Designing a nanobody against a hotdog fold thioesterase

The site on this hotdog fold thioesterase from Natronoglycomyces albus posed a problem of mixed chemistry. Its helices and strands offered many small or nonpolar side chains, with charged residues and loops nearby, so a binder had to cover greasy surface while satisfying the polar groups around it. All structures and changes in binding described here came from computation, with nothing measured.

Target sequence: MSAGALGKWMGIDAIRADSTGSEARMPVEGNTQPYGLLHGGATAALCETVGSVSAMLHAGPGKIAVGVDLNITHHRPVMDGYIVAKATAAHLGRTSAVYEIVVTTEEEGKRVATARLSCTIMPDPTA

Starting nanobody: QVQLVESGGGPVEAGGSLRLSCAASGRDIDLYILAWFRQAPGKEREFLSVLILKSGRASIADSVKGRFTMSRDPAKITVYLQMNGLKPEDTAVYYCAAGSIFFYPREPTEEDVDDWGQGTQVTVSS

Computed backbone of the complex, before any changes:
């Protein structure tokens, strides 16, 4: 599956990527529902993306991280500009990783969404 | 933006080996995945391998698995493609490519690439 094409279409820009957390931004433009508000599914995809990169870096070579649960609560509608998602590790274990993600507007820092991504870590079946 | 400079190409006899190098530079280089592609005359660019610069994690296309290996300099910002058992059909221009750490699948396509190198010619004779 070409996950890269979807991410480029959504306009996701990387800011930071580490096993302890990652950060990225995404424009509202191009990611709206029919009435011009940022689509909640796009926000969720951004959250999954930033959490999954950190989980993959935590797992390291020879292992993979597989998402188990994404929980997201949407707080604020957004009509323009960029949103920023910041993932921070809540738990970094040998077989699991959990990240908390906060989404804010870039310009004013208003909270848009709160999410949590839980991953399981397992040996890479293609190794 | 990342600047990529390939080297190490040239003529080689069938069965021989070459090691290609790609020197990467630019801001926030840690946020990039580096890949090797090749383009034979009259064909589209073909994915060969990808490496996550930050972790050293790599994968290689099935078509060259067992013959080609991708690696990085432990000091970072240089990646290598080791090519063994070369065949005339490996004749191509080899490109280093860079894309976002967030979107690179196991087998990136041209559309996933943000920056390309100029390419280095590999010519395998019988």
């Amino acid at each position: 599956m070409s996950a890269g094409a979807l991410g480029k279409w959504m306009g996701i820009d990387a800011i930071r990527a580490d096993s302890t957390g990652s950060e990225a931004r995404m424009p509202v433009e191009g990611n709206t529902q029919p009435y011009g508000l940022l689509h909640g599914g796009a926000t969720a995809a951004l959250c999954e993306t930033v959490g999954s990169v950190s989980a993959m870096l935590h797992a390291g070579p020879g292992k993979i991280a597989v998402g188990v649960d994404l929980n997201i609560t949407h707080h604020r509608p957004v009509m323009d500009g960029y949103i920023v998602a910041k993932a921070t590790a809540a738990h970094l274990g040998r077989t699991s990783a959990v990240y908390e993600i906060v989404v804010t507007t870039e310009e004013e820092g208003k909270r848009v969404a709160t999410a949590r991504l839980s991953c399981t870590i397992m040996p890479d079946p293609t190794a | 933006q990342v600047q990529l400079v390939e080297s190490g190409g040239g003529p080689v006899e069938a069965g021989g080996s070459l090691r290609l190098s790609c020197a990467a530079s630019g801001r926030d280089i840690d946020l990039y995945i580096l890949a090797w592609f090749r383009q034979a005359p009259g064909k589209e660019r073909e994915f060969l391998s990808v490496l996550i610069l930050k972790s050293g994690r790599a994968s290689i296309a099935d078509s060259v698995k067992g013959r080609f290996t991708m690696s990085r300099d432990p000091a970072k910002i240089t990646v290598y493609l080791q090519m063994n058992g070369l065949k005339p059909e490996d004749t191509a221009v080899y490109y280093c490519a860079a894309g976002s750490i967030f979107f690179y699948p196991r087998e990136p396509t041209e559309e996933d690439v943000d920056d390309w190198g100029q390419g280095t010619q590999v010519t395998v004779s019988s």

Residues are numbered sequentially along each chain, without an antibody numbering scheme. In the starting model, the binder's CDR3 laid Ile101, Phe102 and Phe103 against the target's helices and neighboring residues. CDR1 Leu31 rested on the target strand from Ala14 to Ala17, and CDR2 Ile52 on target Met56. Salt bridges joined binder Lys54 to target Asp18, binder Arg57 and Arg106 to target Asp124, and binder Asp114 to target Lys8. Each candidate carried changes to the incumbent, the best nanobody so far, and was compared with it.

The first candidate changed Phe102 to Tyr, Arg106 to His and Asp112 to Tyr, all in CDR3. Predicted binding was far weaker. No reliable pose emerged, leaving only the old contacts to interpret. Phe102 had sat among target Ala14, Ala24, Thr49, Val50 and Val53, where an added hydroxyl might lack a partner. Histidine was a poor prospect for keeping Arg106's salt bridge, and Asp112 had hydrogen-bonded to the target's Ala5 backbone. Any of these could have mattered.

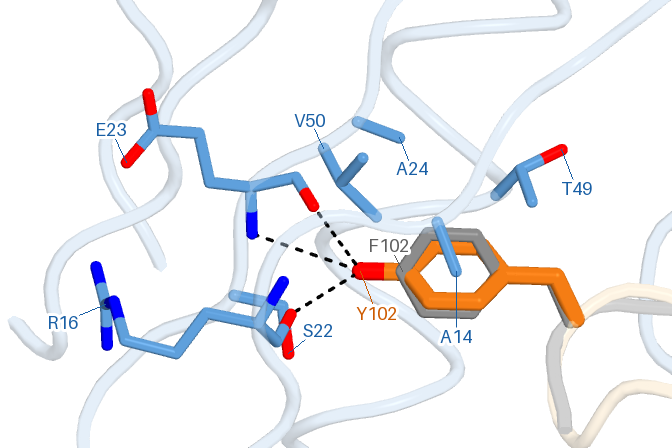
Phe102 to Tyr near target Ala14, Ala24, Thr49 and Val50, with the old side chain gray, the new one orange and target residues blue. Only one of the repeated predictions is pictured each time, with dashes for its possible hydrogen bonds; a bond that most other predictions lack is treated as absent in the text.

Next came Ile101 to Phe, Phe102 to His and Thr109 to Ile in CDR3. The result was a large predicted loss, again without a trustworthy pose. Ile101 had packed against target Ala17, Val53 and Leu57, while Thr109 only grazed target Ser2. A bulkier residue at 101 or a polar ring at 102 may have disrupted the nonpolar fit. The starting design remained the incumbent.

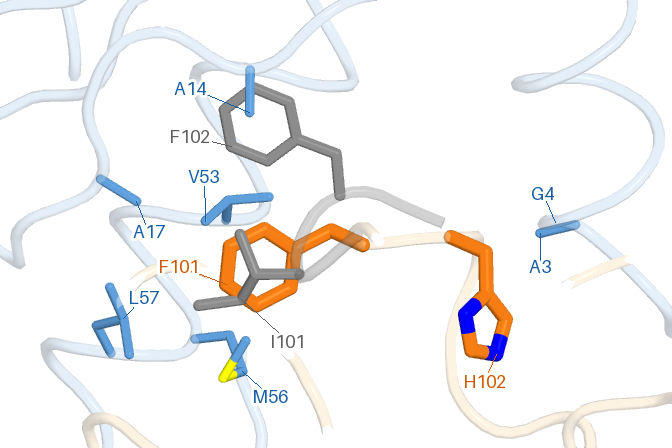
Phe102 to His and Ile101 to Phe, laid onto the earlier pose, near target Ala14, Ala17, Val53 and Leu57.

Changing Phe103 to Tyr and Pro105 to Ser in CDR3 was predicted to strengthen binding. Phe103 had packed on target Gly4, Gly7 and Ile12; tyrosine lay against Gly7 and Lys8 and hydrogen-bonded to the Ile12 backbone. Position 105 stayed marginal. Binder Ile101 also reached target Met56 and Phe102 reached target Ile12, though Arg57 lost its salt bridge. The new hydrogen bond was a plausible cause, but the changes were not separated. Both were carried forward.

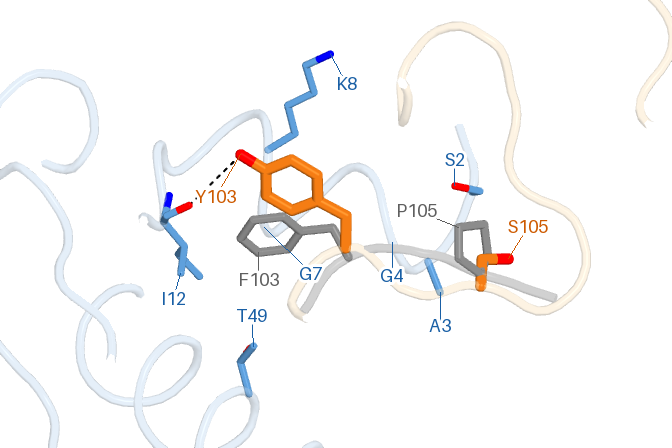
Phe103 to Tyr and Pro105 to Ser near target Gly4, Gly7, Lys8 and Ile12.

The following candidate changed only Ser55 to Asp, in CDR2, and came out ahead in the prediction. Serine had merely brushed target Leu57, whereas aspartate packed against Leu57 and Pro61. Binder Arg57 also gained contact with target Pro61, and Arg106 with target Thr126. No salt bridge accompanied the new charge, so a closer fit against the target loop seemed the likelier explanation. This became the incumbent.

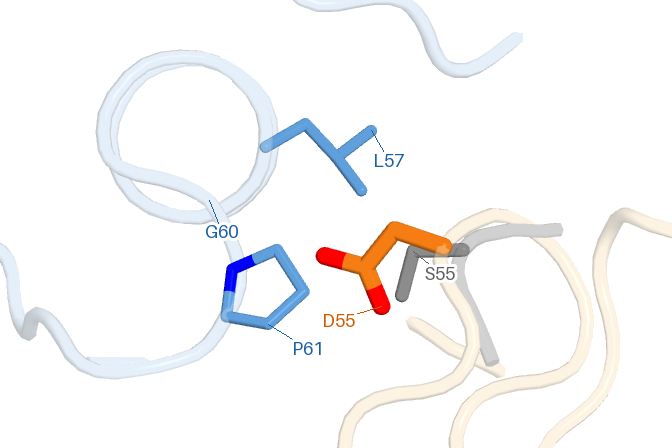
Ser55 to Asp beside target Leu57, Gly60 and Pro61.

With Asp55 to Asn and Tyr103 to Asn, predicted binding was weaker. Asn55 kept target Leu57 but lost Pro61, as did binder Arg57. Asn103 still lay along the target helix, but its hydrogen bond went to the backbone of Lys8 instead of Ile12. The shorter side chain may have been unable to reach tyrosine's partner, although either change could have caused the loss. Neither was kept.

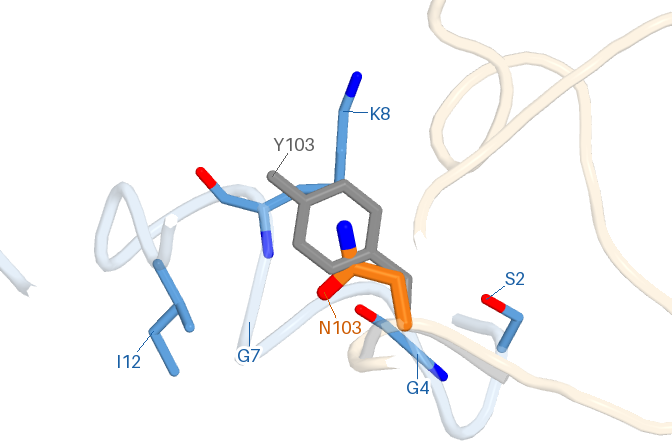
Tyr103 to Asn near target Gly4, Gly7, Lys8 and Ile12.

Arg57 to Gly, alone in CDR2, left predicted binding about the same. Arginine had hydrogen-bonded to the target backbone at Met56, Gly60 and Lys63 and packed on Met56 and Pro61; glycine hardly met Pro61. Those interactions apparently brought little net benefit, perhaps because they cost as much in lost hydration and side-chain freedom as they returned. The incumbent stood.

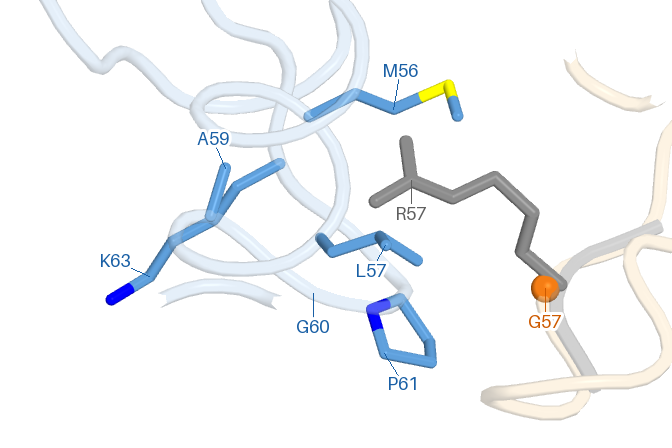
Arg57 to Gly beside target Met56, Gly60, Pro61 and Lys63.

A candidate with Ile101 to Thr and Glu111 to Arg in CDR3 fell far behind in the prediction. Isoleucine had packed on target Val53, Met56 and Leu57, while the smaller, more polar threonine only skimmed Val53 and Met56. Arg111 preserved the backbone hydrogen bond to target Lys8. Lost nonpolar packing was the more visible explanation, though placing a positive charge near that lysine could also have hurt.

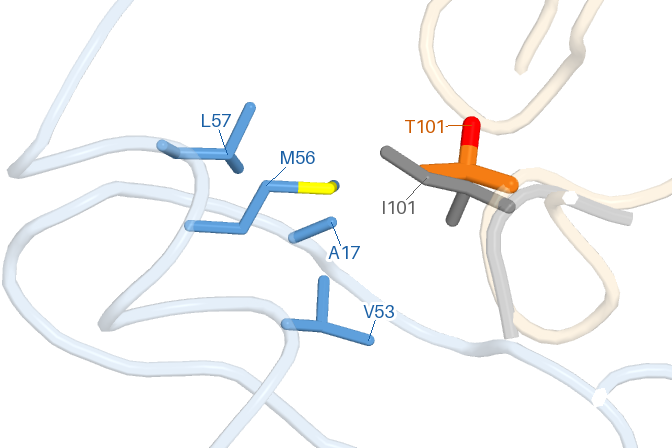
Ile101 to Thr facing target Ala17, Val53, Met56 and Leu57.

Arg57 to Gly was then combined with Pro108 to Phe and Asp112 to Ala in CDR3, for a predicted gain. Position 108 made no lasting target contact before or after. Ala112 traded aspartate's hydrogen bond to the target's Ala5 backbone for packing on that residue. Binder Tyr103 gained packing on target Ile12 and Thr109 on target Ser2, while Glu111 lost its backbone bond. Since Gly57 alone had been neutral, the benefit probably involved the CDR3 changes, perhaps by reseating the loop. All three entered the incumbent.

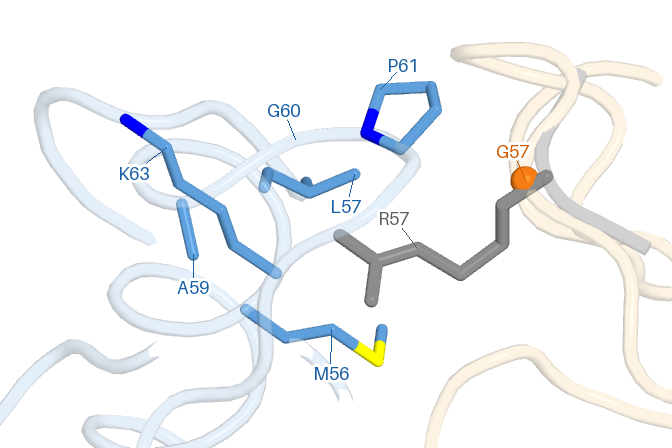
Arg57 to Gly near target Met56, Leu57, Gly60 and Pro61.

Shortening Glu111 to Asp made no clear difference to predicted binding. Both acids made only glancing contact with target Ala5 and Lys8, and aspartate also brushed target Met1. Side-chain length seemed to matter little at this edge, and Glu111 stayed.

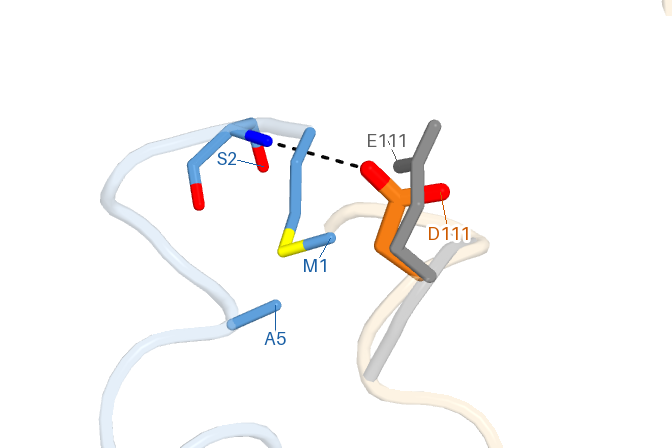
Glu111 to Asp near target Met1, Ser2 and Ala5.

Ser105 to Thr together with Arg106 to Val was predicted to weaken binding. Position 105 remained at the fringe of the interface. Arg106 had formed a salt bridge with target Asp124 and both hydrogen-bonded to and packed on target Thr126, whereas valine held no contact. Losing arginine's reach and charge was the likely cause.

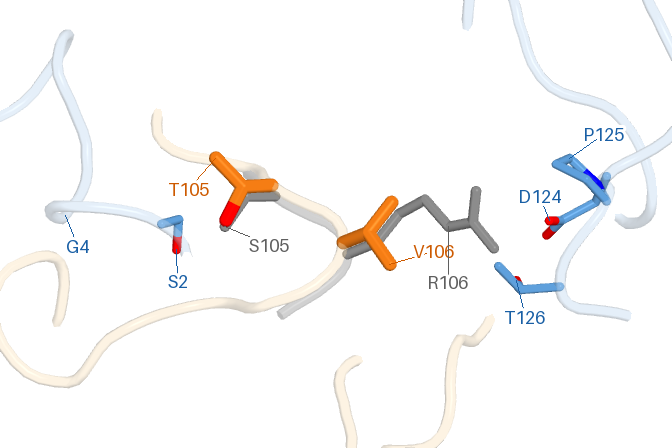
Arg106 to Val and Ser105 to Thr, with target Ser2, Gly4, Asp124 and Thr126.

In CDR2, Asp55 to Ala with Gly57 to Glu gave a predicted loss. Alanine gave up the packing on target Pro61. Glu57 packed there instead and hydrogen-bonded to the target's Gly62 backbone, but brought its negative charge close to target Asp124. That repulsion, the removal of Asp55, or both may have outweighed the new contacts.

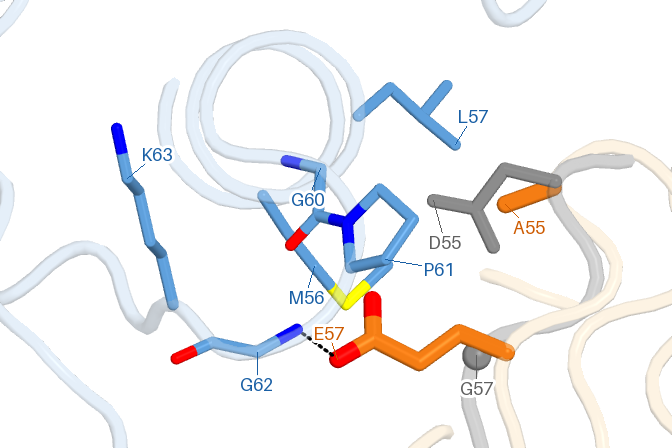
Gly57 to Glu and Asp55 to Ala beside target Leu57, Pro61 and Gly62.

Another candidate restored starting residues through Asp55 to Ser, Tyr103 to Phe and Ala112 to Asp. Predicted binding was much weaker. Ser55 scarcely reached target Pro61, and Phe103 lost both the packing and the hydrogen bond at target Ile12. Asp112 left target Ala5 to hydrogen-bond with Ser2 and pack on Gly4. The result supported the incumbent's residues as a set without ranking them.

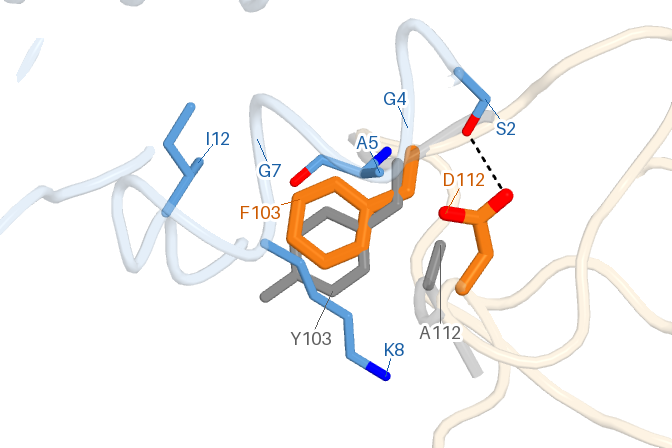
Tyr103 to Phe and Ala112 to Asp near target Ser2, Gly4, Ala5 and Ile12.

The single change Phe102 to Leu came out behind in the prediction. Leucine retained target Ile12, Ala14, Thr49 and Val53 but no longer met Ser22, Ala24 or Val50. Binder Tyr103, Arg106 and Thr109 also lost packing. Nonpolar character alone was apparently insufficient, and the broad phenyl ring seemed to fill this space better.

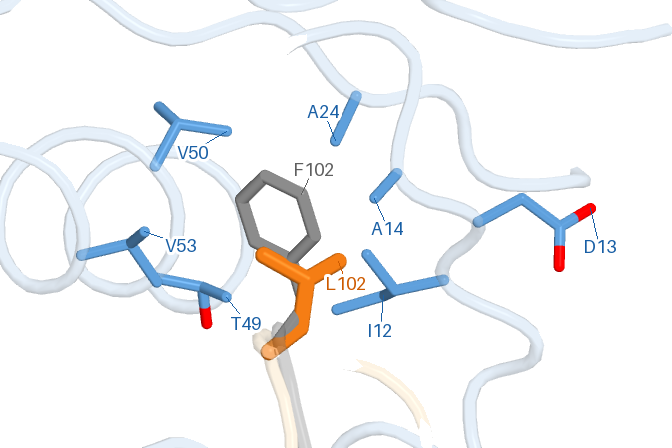
Phe102 to Leu among target Ile12, Ala14, Ala24, Thr49, Val50 and Val53.

Changing Tyr103 to Thr and Tyr104 to Ile in CDR3 produced a large predicted loss. Threonine kept target Gly7 and Lys8 but lost all contact with Ile12, while Ile104 packed on target Met56 as tyrosine had. Binder Arg106 also let go of target Thr126. The contacts pointed toward position 103, though removing the ring at 104 may have altered the loop too.

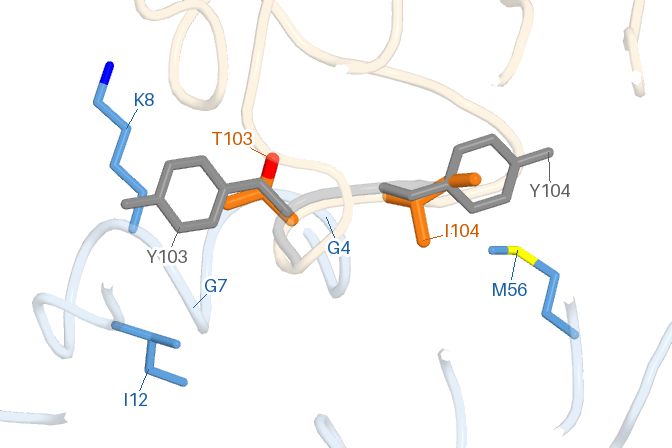
Tyr103 to Thr and Tyr104 to Ile, with target Gly7, Lys8, Ile12 and Met56.

For Ile52 to Thr in CDR2 with Ser105 to Asn in CDR3, predicted binding was weaker. Isoleucine's packing on target Met56 dwindled to a light touch, Asn105 remained peripheral, and binder Ala112 lost target Ala5. Poorer coverage of the methionine was a reasonable but unproven explanation.

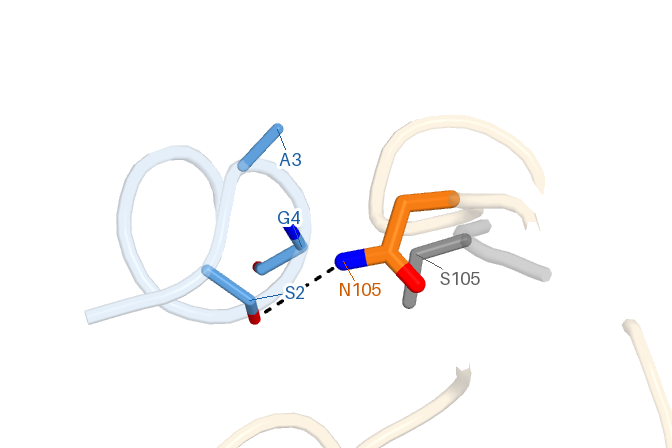
Ser105 to Asn near target Ser2, Ala3 and Gly4.

Thr109 to Val and Asp114 to Ser, both in CDR3, finished about level in the prediction. Packing at 109 shifted from target Ser2 to Gly4. Ser114 gave up the salt bridge to target Lys8, while binder Glu111 regained its backbone hydrogen bond to that lysine. The salt bridge may have been worth little, or its loss was offset. The incumbent was retained.

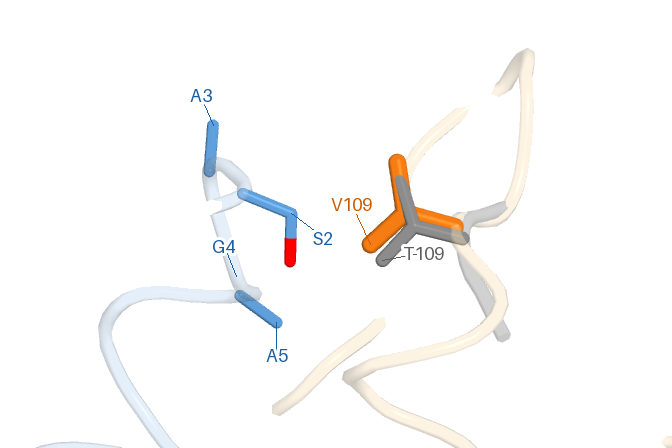
Thr109 to Val near target Ser2, Gly4 and Ala5.

The best design overall carried Ser55 to Asp, Arg57 to Gly, Phe103 to Tyr, Pro105 to Ser, Pro108 to Phe and Asp112 to Ala. Its predicted binding was far stronger than the starting nanobody's, and its interface was modelled with confidence.

Final nanobody: QVQLVESGGGPVEAGGSLRLSCAASGRDIDLYILAWFRQAPGKEREFLSVLILKDGGASIADSVKGRFTMSRDPAKITVYLQMNGLKPEDTAVYYCAAGSIFYYSREFTEEAVDDWGQGTQVTVSS

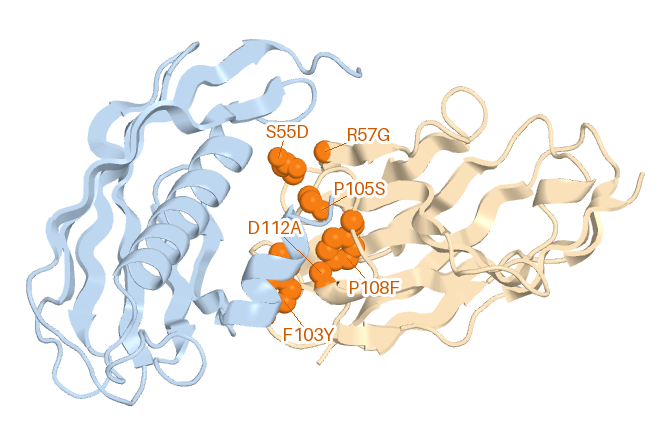
The whole final complex, with the target pale blue, the binder pale orange and side chains that differ from the start as orange spheres.

The predictions favored a nonpolar center: binder Phe102 between the target's strands and its Thr49 to Val53 helical stretch, Ile101 on target Val53, Met56 and Leu57, and Ile52 on Met56. Around it they favored Tyr103 reaching the target's Ile12 backbone, Asp55 against target Pro61, Arg106 paired with target Asp124, and a small Ala112 on target Ala5. Only the preferences at 55 and 102 were shown by single changes. Binder Leu31 and Lys54 held the target strand around Ala17 but were never varied. Position 57 tolerated losing its side chain, and 109, 111 and 114 accepted the modest substitutions tried. The predictions argued against smaller or more polar residues in the center, shortening 103, removing the positive charge at 106, and placing an acid at 57 near target Asp124.